A methionine on a β-strand, neighboured by a phenylalanine and an arginine, marks the site on this target, a carboxypeptidase regulatory-like domain-containing protein from the Bacteroidota/Chlorobiota group. An 84-residue minibinder was changed in successive trials, each compared with the best design so far, the template. All structures and binding effects were computed, not measured.

Target sequence: MRRLFLLSGALALASCDAAADPFVCTEEFVMITVEVVDSAGRPVEGLSTQSVNERTGQPLAVAMGATDAPEAGVQGRYTVATDADARRLRVDGDPVAFTASGEGVRASARFVLADDGCHVVKEEGPDRVTATRG

Starting binder: VKNFTIRYDEEKGDYTFRPGDDTEVEEAVFETGGRRYSVRLDEEELTVYFNINGKDYVIPAEDDEELLAAFYAVIFLIFQLIKQ

Predicted structure:
Amino acid sequence: MRRLFLLSGALALASCDAAADPFVCTEEFVMITVEVVDSAGRPVEGLSTQSVNERTGQPLAVAMGATDAPEAGVQGRYTVATDADARRLRVDGDPVAFTASGEGVRASARFVLADDGCHVVKEEGPDRVTATRG
Amino acid sequence: VKNFTIRYDEEKGDYTFRPGDDTEVEEAVFETGGRRYSVRLDEEELTVYFNINGKDYVIPAEDDEELLAAFYAVIFLIFQLIKQ
Repeated sequence: MRRLFLLSGALALASCDAAADPFVCTEEFVMITVEVVDSAGRPVEGLSTQSVNERTGQPLAVAMGATDAPEAGVQGRYTVATDADARRLRVDGDPVAFTASGEGVRASARFVLADDGCHVVKEEGPDRVTATRG
Repeated sequence: VKNFTIRYDEEKGDYTFRPGDDTEVEEAVFETGGRRYSVRLDEEELTVYFNINGKDYVIPAEDDEELLAAFYAVIFLIFQLIKQ
């Protein structure tokens, strides 16, 4: 039960900004997101998503993919990766393929994501992706 | 969102979550406009349970880090729904 004290306590409050001590991490939890829009620039909701590390072939942990969860992508925003994925990423970065799909709609994007020693970081990749009808 | 600070960084395209004064939050309930949202996590079961306007949902996790990710993903979803 005491393990639910997840993000506070002994971790330093310093942000992960180029500090000289790499063992001092913020207590923050980081989530990398992307907006999916249609050709008119309107948010596209309700898509099923997956992020795959292309180096390892393994999916990242996606908290709200398809299945029994409520429709993800409120306001067209989707999770690409979180700090739970950092341990599966290299410091130099890994190529990650993001895909989103629904009835007649697809979107995809490439990211370079890294573990900076404390948090997941987006080194490359779009903030917004335009979905196509298929 | 009562117990969390949520920040968006447009340049990095990420969200950052920081717990507020209640550092042992295992459960949160949000009520607004006649709608009710709740979320809790269970470390022994490695599962997040949440409710959106009377409908129950579950997200299993494989370890504590994935459990925390699922918990914050639900808080983010609730935050977005409240903003609508």

The binder's second strand paired with the target strand bearing Phe29 and Met31, while its helix lay against those residues and the loops around target Met64 and Val74. Below, residues belong to the binder unless labelled as the target's.

In trial 1, swapping in Tyr15 to Glu, Thr23 to Asn and Glu43 to His left a far weaker predicted binder. Tyr15, on the pairing strand, had shared backbone hydrogen bonds with target Met31 and rested against target Thr33 and Arg77. In the loops, Thr23 had touched target Phe5 and Glu43 had formed a salt bridge with target Arg3. The variant could not be placed reliably, and the changes were dropped.

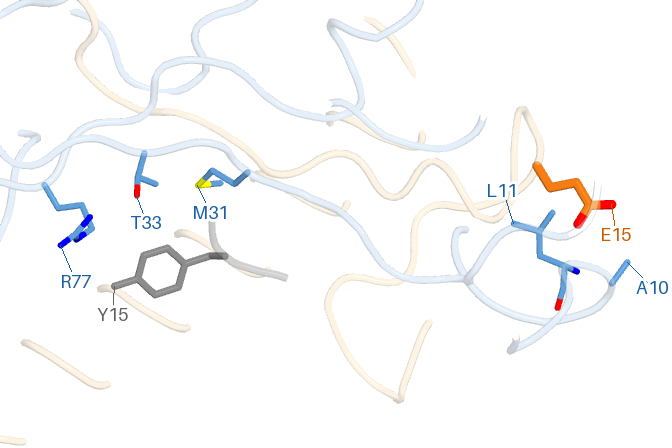
Tyr15 to Glu laid onto the earlier pose near target Met31, Thr33 and Arg77, with the old side chain gray, the new one orange and target residues blue. The close-ups each come from a single predicted structure, whose polar contacts are dashed; only those that persist from model to model count as bonds in the text.

Trial 2 carried Glu10 to Asp and Glu24 to Met, and predicted affinity roughly matched the template's. Both sat in loops: Glu10 had only grazed target Asp127, and neither new residue held a lasting contact. Gly13 lost its hydrogen bonds to target Thr33 at no evident cost. The template stayed.

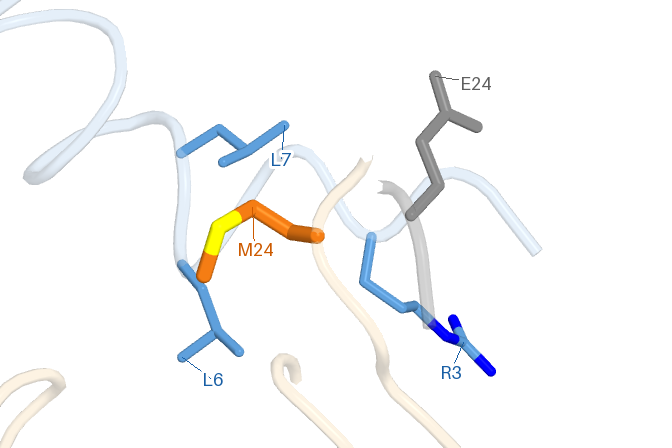
Glu24 to Met, with the old binder laid onto the new pose, near target Arg3, Leu6 and Leu7.

Swapped into the template in trial 3, Ile59 to Lys and Glu66 to Ile boosted predicted binding. Ile59, on the sixth strand, had scarcely reached target Met64, whereas the longer, positive lysine formed a salt bridge with target Asp68. On the helix, Ile66 gave up the glutamate's salt bridge to target Arg88 but stayed against target Ala61. Phe50 also gained contact with target Met64. Both changes were carried forward, their separate effects unknown.

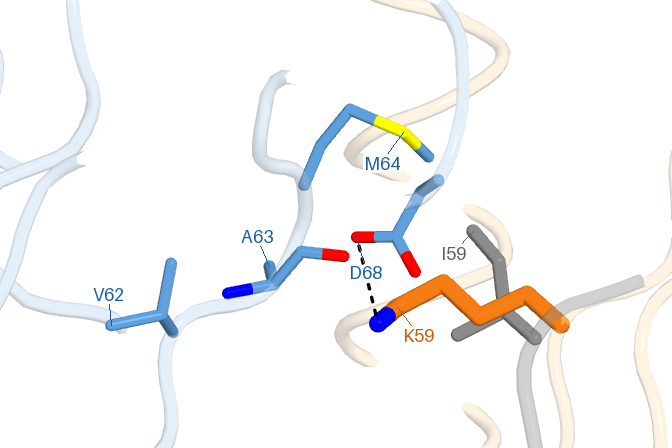
Ile59 to Lys beside target Val62, Ala63, Met64 and Asp68.

Trial 4's Tyr15 to Phe, Asp64 to Pro and Gln80 to Leu seemed to hurt predicted binding badly. No dependable pose emerged. Tyr15 lost its hydroxyl beside target Thr33 and Arg77, and Gln80 had touched target Val74 and hydrogen-bonded to target Gln75. Asp64 had no stable contact, though proline may have disturbed the start of the helix. None was kept.

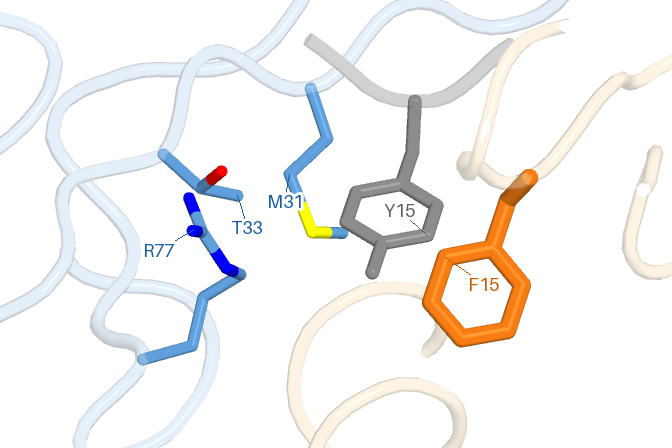
Tyr15 to Phe laid onto the earlier pose near target Met31, Thr33 and Arg77.

In trial 5, introducing Val25 to Tyr, Ala73 to Glu and Gln80 to Leu gave a stronger predicted binder. Ala73, mid-helix, had touched target Ala63 and Met64. Glutamate also reached target Met31 and Thr79, hydrogen-bonding to that threonine and to the target's Met64 backbone, so it plausibly filled space while satisfying polar groups. Leu80 stayed against target Val74 and bonded to target Gln75 through backbone, suggesting that leucine alone had not caused trial 4's loss. Loop position 25 stayed clear of the target. All three entered the template.

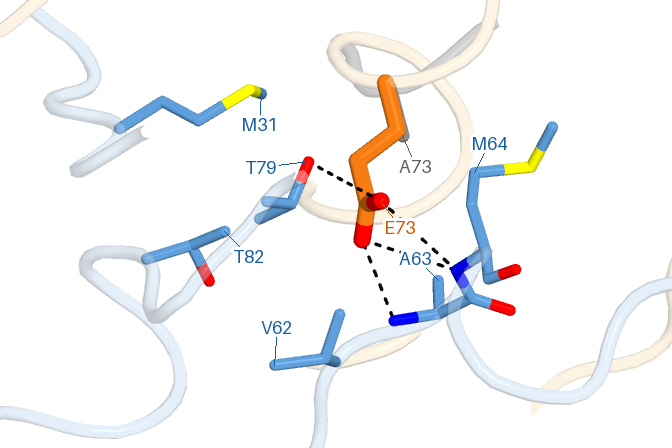
Ala73 to Glu among target Met31, Ala63, Met64, Thr79 and Thr82.

With Tyr15 to Phe, Thr23 to Ser and Phe30 to Thr in trial 6, predicted affinity fell far below the template's. Phe15 kept the backbone pairing with target Met31 but no longer lay against target Thr33 and Arg77, hinting that the hydroxyl helped seat the ring between those polar residues. Positions 23 and 30 were off the interface, although removing a ring from the third strand might have weakened the fold. The variant was discarded.

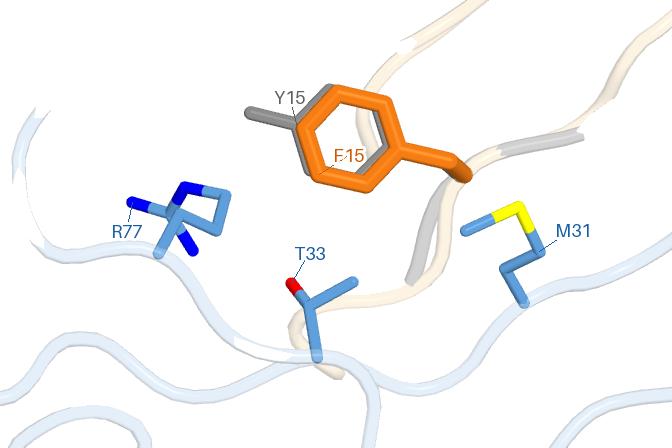
Tyr15 to Phe beside target Met31, Thr33 and Arg77.

In trial 7, Arg7 to Lys and Asp14 to Ile improved modelled binding. On the first strand, Lys7 gave up arginine's salt bridge to target Glu28. Asp14 had lain against target Val30 and Ile32, and isoleucine touched only the valine. The gain was not one of added contacts, but a nonpolar, strand-favoring residue probably suited that greasy patch better than a charge. Both changes were adopted.

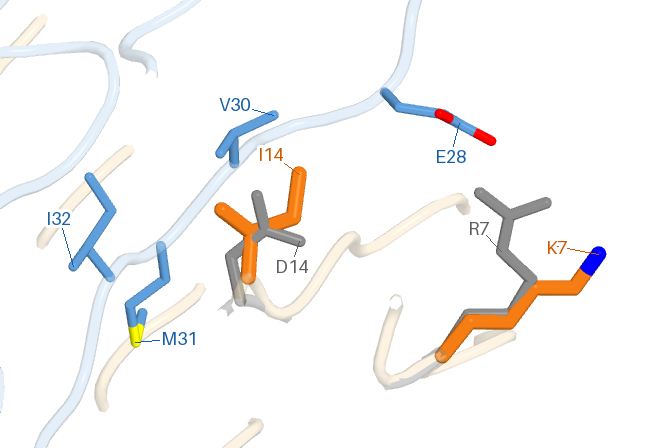
Asp14 to Ile and Arg7 to Lys near target Glu28, Val30, Met31 and Ile32.

Trial 8's Phe30 to Thr and Glu65 to Asp appeared to hurt predicted binding. Early in the helix, the shorter Asp65 kept the salt bridge with target Arg87 but lost touch with target Ala84. Position 30 again made no contact, so either reduced reach or a poorer fold could have been responsible. The template stood.

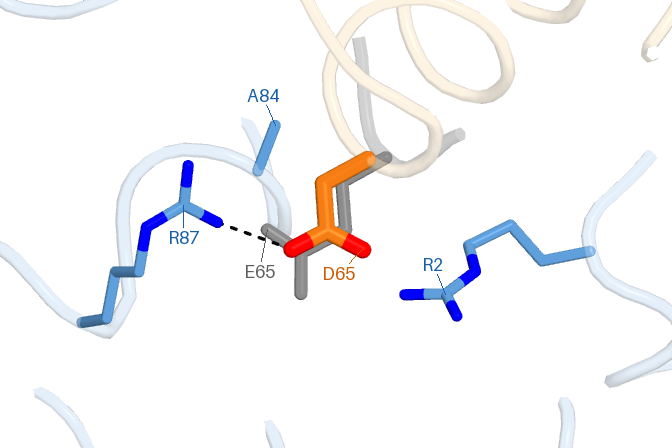
Glu65 to Asp near target Arg2, Ala84 and Arg87.

Swapping in Gly33 to Asn and Ala61 to Phe in trial 9 left a weaker predicted binder. Neither loop position had engaged the target, and Asn33 still did not. Phe61 reached target Ala63, but Lys59 lost its hold on that residue and Asp63 lost its salt bridge to target Arg87. The ring may have crowded out better interactions, and neither change was retained.

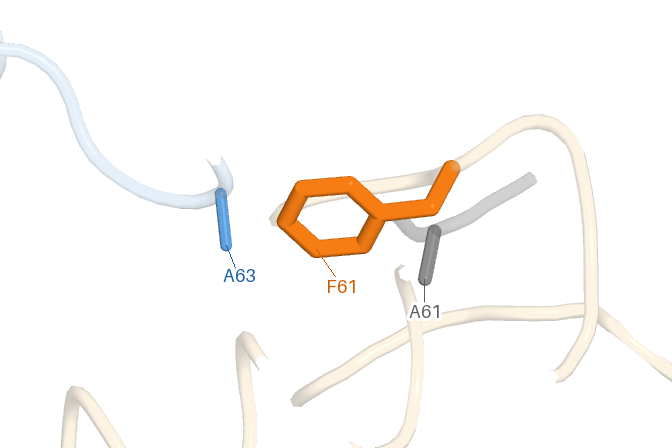
Ala61 to Phe beside target Ala63.

Trial 10 combined Ile14 to Met with Val74 to Phe, and computed affinity stayed about level. Met14 still touched target Val30, and Phe74, on the helix, still touched target Met64. The pose shifted, gaining salt bridges to target Glu28 and Glu71 while Lys59 let go of target Ala63. These may have offset each other, and the template was unchanged.

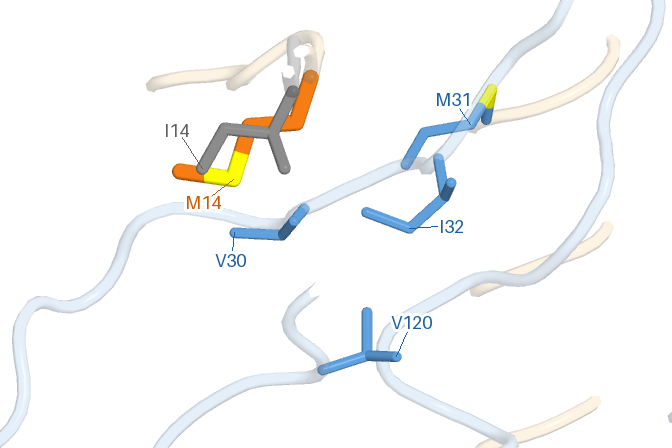
Ile14 to Met near target Val30, Met31, Ile32 and Val120.

Placed in the template in trial 11, Asp63 to Phe and Leu80 to Phe severely impaired predicted binding. The first removed a loop charge that had paired with target Arg87, and the second added bulk where leucine had met target Val74 and Gln75. The variant's placement was too uncertain to tell which mattered, and it was set aside.

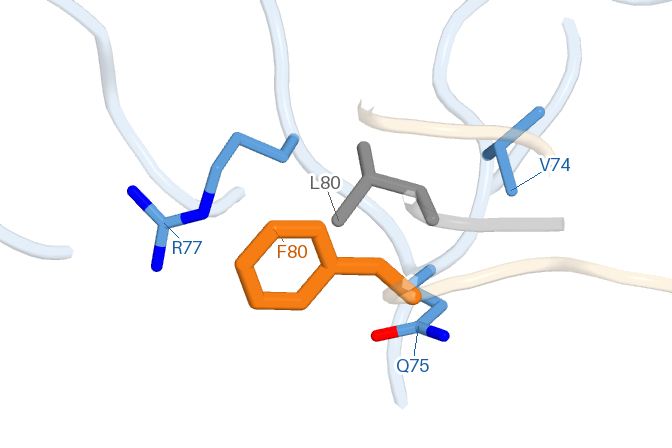
Leu80 to Phe laid onto the earlier pose near target Val74, Gln75 and Arg77.

Trial 12's Ile14 to Thr and Ile52 to Val seemed to weaken modelled binding. Thr14 still met target Val30, but with a smaller, more polar side chain than isoleucine or methionine, possibly a poorer match. Val52, on the fifth strand, just brushed target Pro70, where isoleucine had no regular contact. Asp63 again lost its salt bridge to target Arg87. Both changes were dropped.

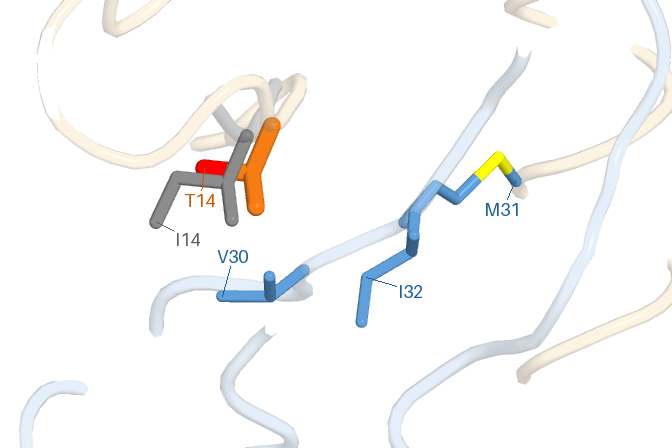
Ile14 to Thr near target Val30, Met31 and Ile32.

In trial 13, introducing Gly13 to Arg, Thr16 to Gly and Leu81 to Phe left a much weaker predicted binder. Arg13 turned a glancing contact into a salt bridge with target Asp127, but came close to the like charge of target Lys122. Gly16 lost threonine's contact with target Glu28 and may have loosened the pairing strand. Phe81, late in the helix, touched target Glu71 as well as target Val74. Despite the added contacts, nothing was kept.

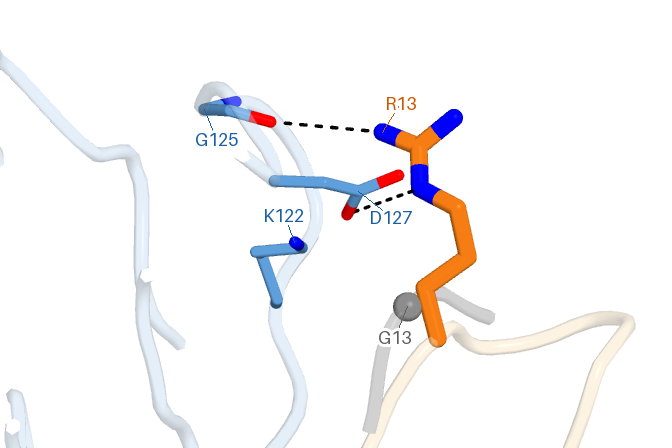
Gly13 to Arg near target Lys122, Gly125 and Asp127.

With Lys12 to Leu and Lys59 to Ala in trial 14, predicted affinity decreased. Loop residue 12 went from skimming target Lys122 to a backbone hydrogen bond with it. Lys59 had hydrogen-bonded to the target's Ala63 backbone and lain along target Thr67, and alanine could do neither. Glu73 also lost contacts with that target loop, suggesting that the lysine had helped hold it. The template remained.

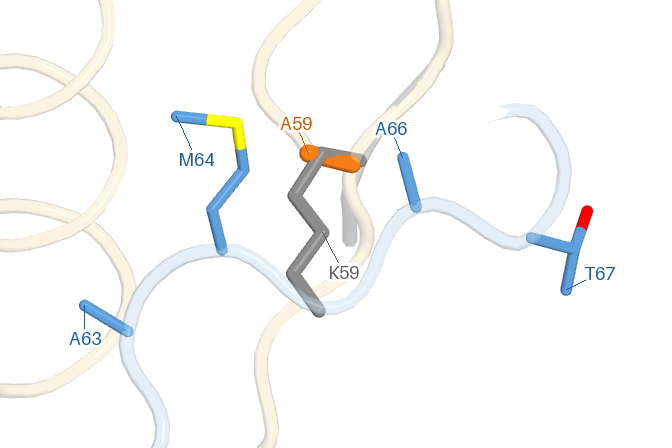
Lys59 to Ala near target Ala63, Met64, Ala66 and Thr67.

In trial 15, Lys59 to Leu, Glu73 to Ala and Phe79 to Leu greatly impaired predicted binding. Leu59 still touched target Thr67 but could not hydrogen-bond through its side chain. Ala73 kept only target Met64, losing the bonds to target Ala63 and Thr79 and the contact with target Met31. Helix position 79 was off the interface throughout. Losing both polar anchors was a likely cause, and the changes were not adopted.

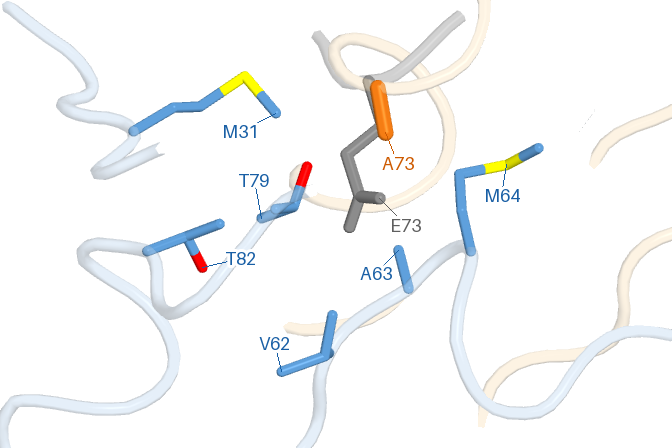
Glu73 to Ala among target Met31, Ala63, Met64, Thr79 and Thr82.

Trial 16's Phe17 to Tyr and Phe76 to Tyr appeared to hurt predicted binding greatly. Tyr17 kept its strand pairing and its contacts with target Phe29 and Met31. Tyr76, on the helix, stayed against target Met31 and Arg77 but lost target Thr33, while Ile14 and Leu68 lost target Val30 and Phe29, respectively. Added hydroxyls may have been hard to bury in this nonpolar centre. Neither was kept.

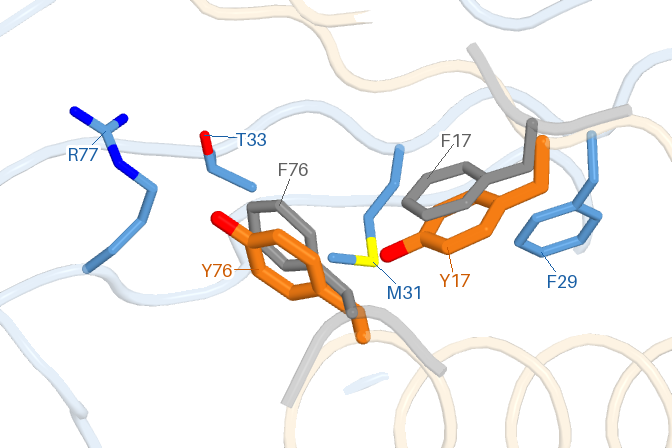
Phe17 to Tyr and Phe76 to Tyr near target Phe29, Met31, Thr33 and Arg77.

The best design came from trial 7 and carried Arg7 to Lys, Asp14 to Ile, Val25 to Tyr, Ile59 to Lys, Glu66 to Ile, Ala73 to Glu and Gln80 to Leu. It was predicted to bind far better than the start, with a confidently modelled interface.

Final binder: VKNFTIKYDEEKGIYTFRPGDDTEYEEAVFETGGRRYSVRLDEEELTVYFNINGKDYVKPAEDDEILLAAFYEVIFLIFLLIKQ

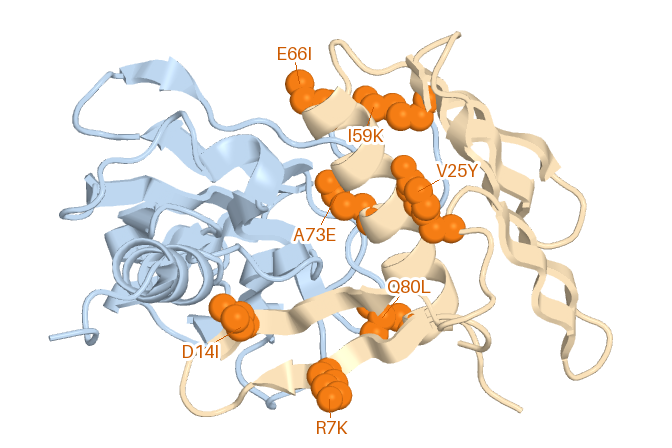
The whole final complex, with the target pale blue, the binder pale orange and side chains that differ from the start as orange spheres.

Although most changes were tested only in groups, the predictions favored a strand paired with target Phe29 and Met31, with a sizeable nonpolar residue at binder position 14, tyrosine at 15, and phenylalanine at 17 and on the helix at 76. They favored long, hydrogen-bonding Lys59 and Glu73 against the target's Ala63 loop, acidic Asp63 and Glu65 facing target Arg87, and leucines at 80 and 81 against target Val74. They argued against replacing Tyr15, adding hydroxyls at 17 and 76 together, shortening the polar anchors, putting glycine mid-strand, or introducing bulky rings at 61, 63, 80 or 81.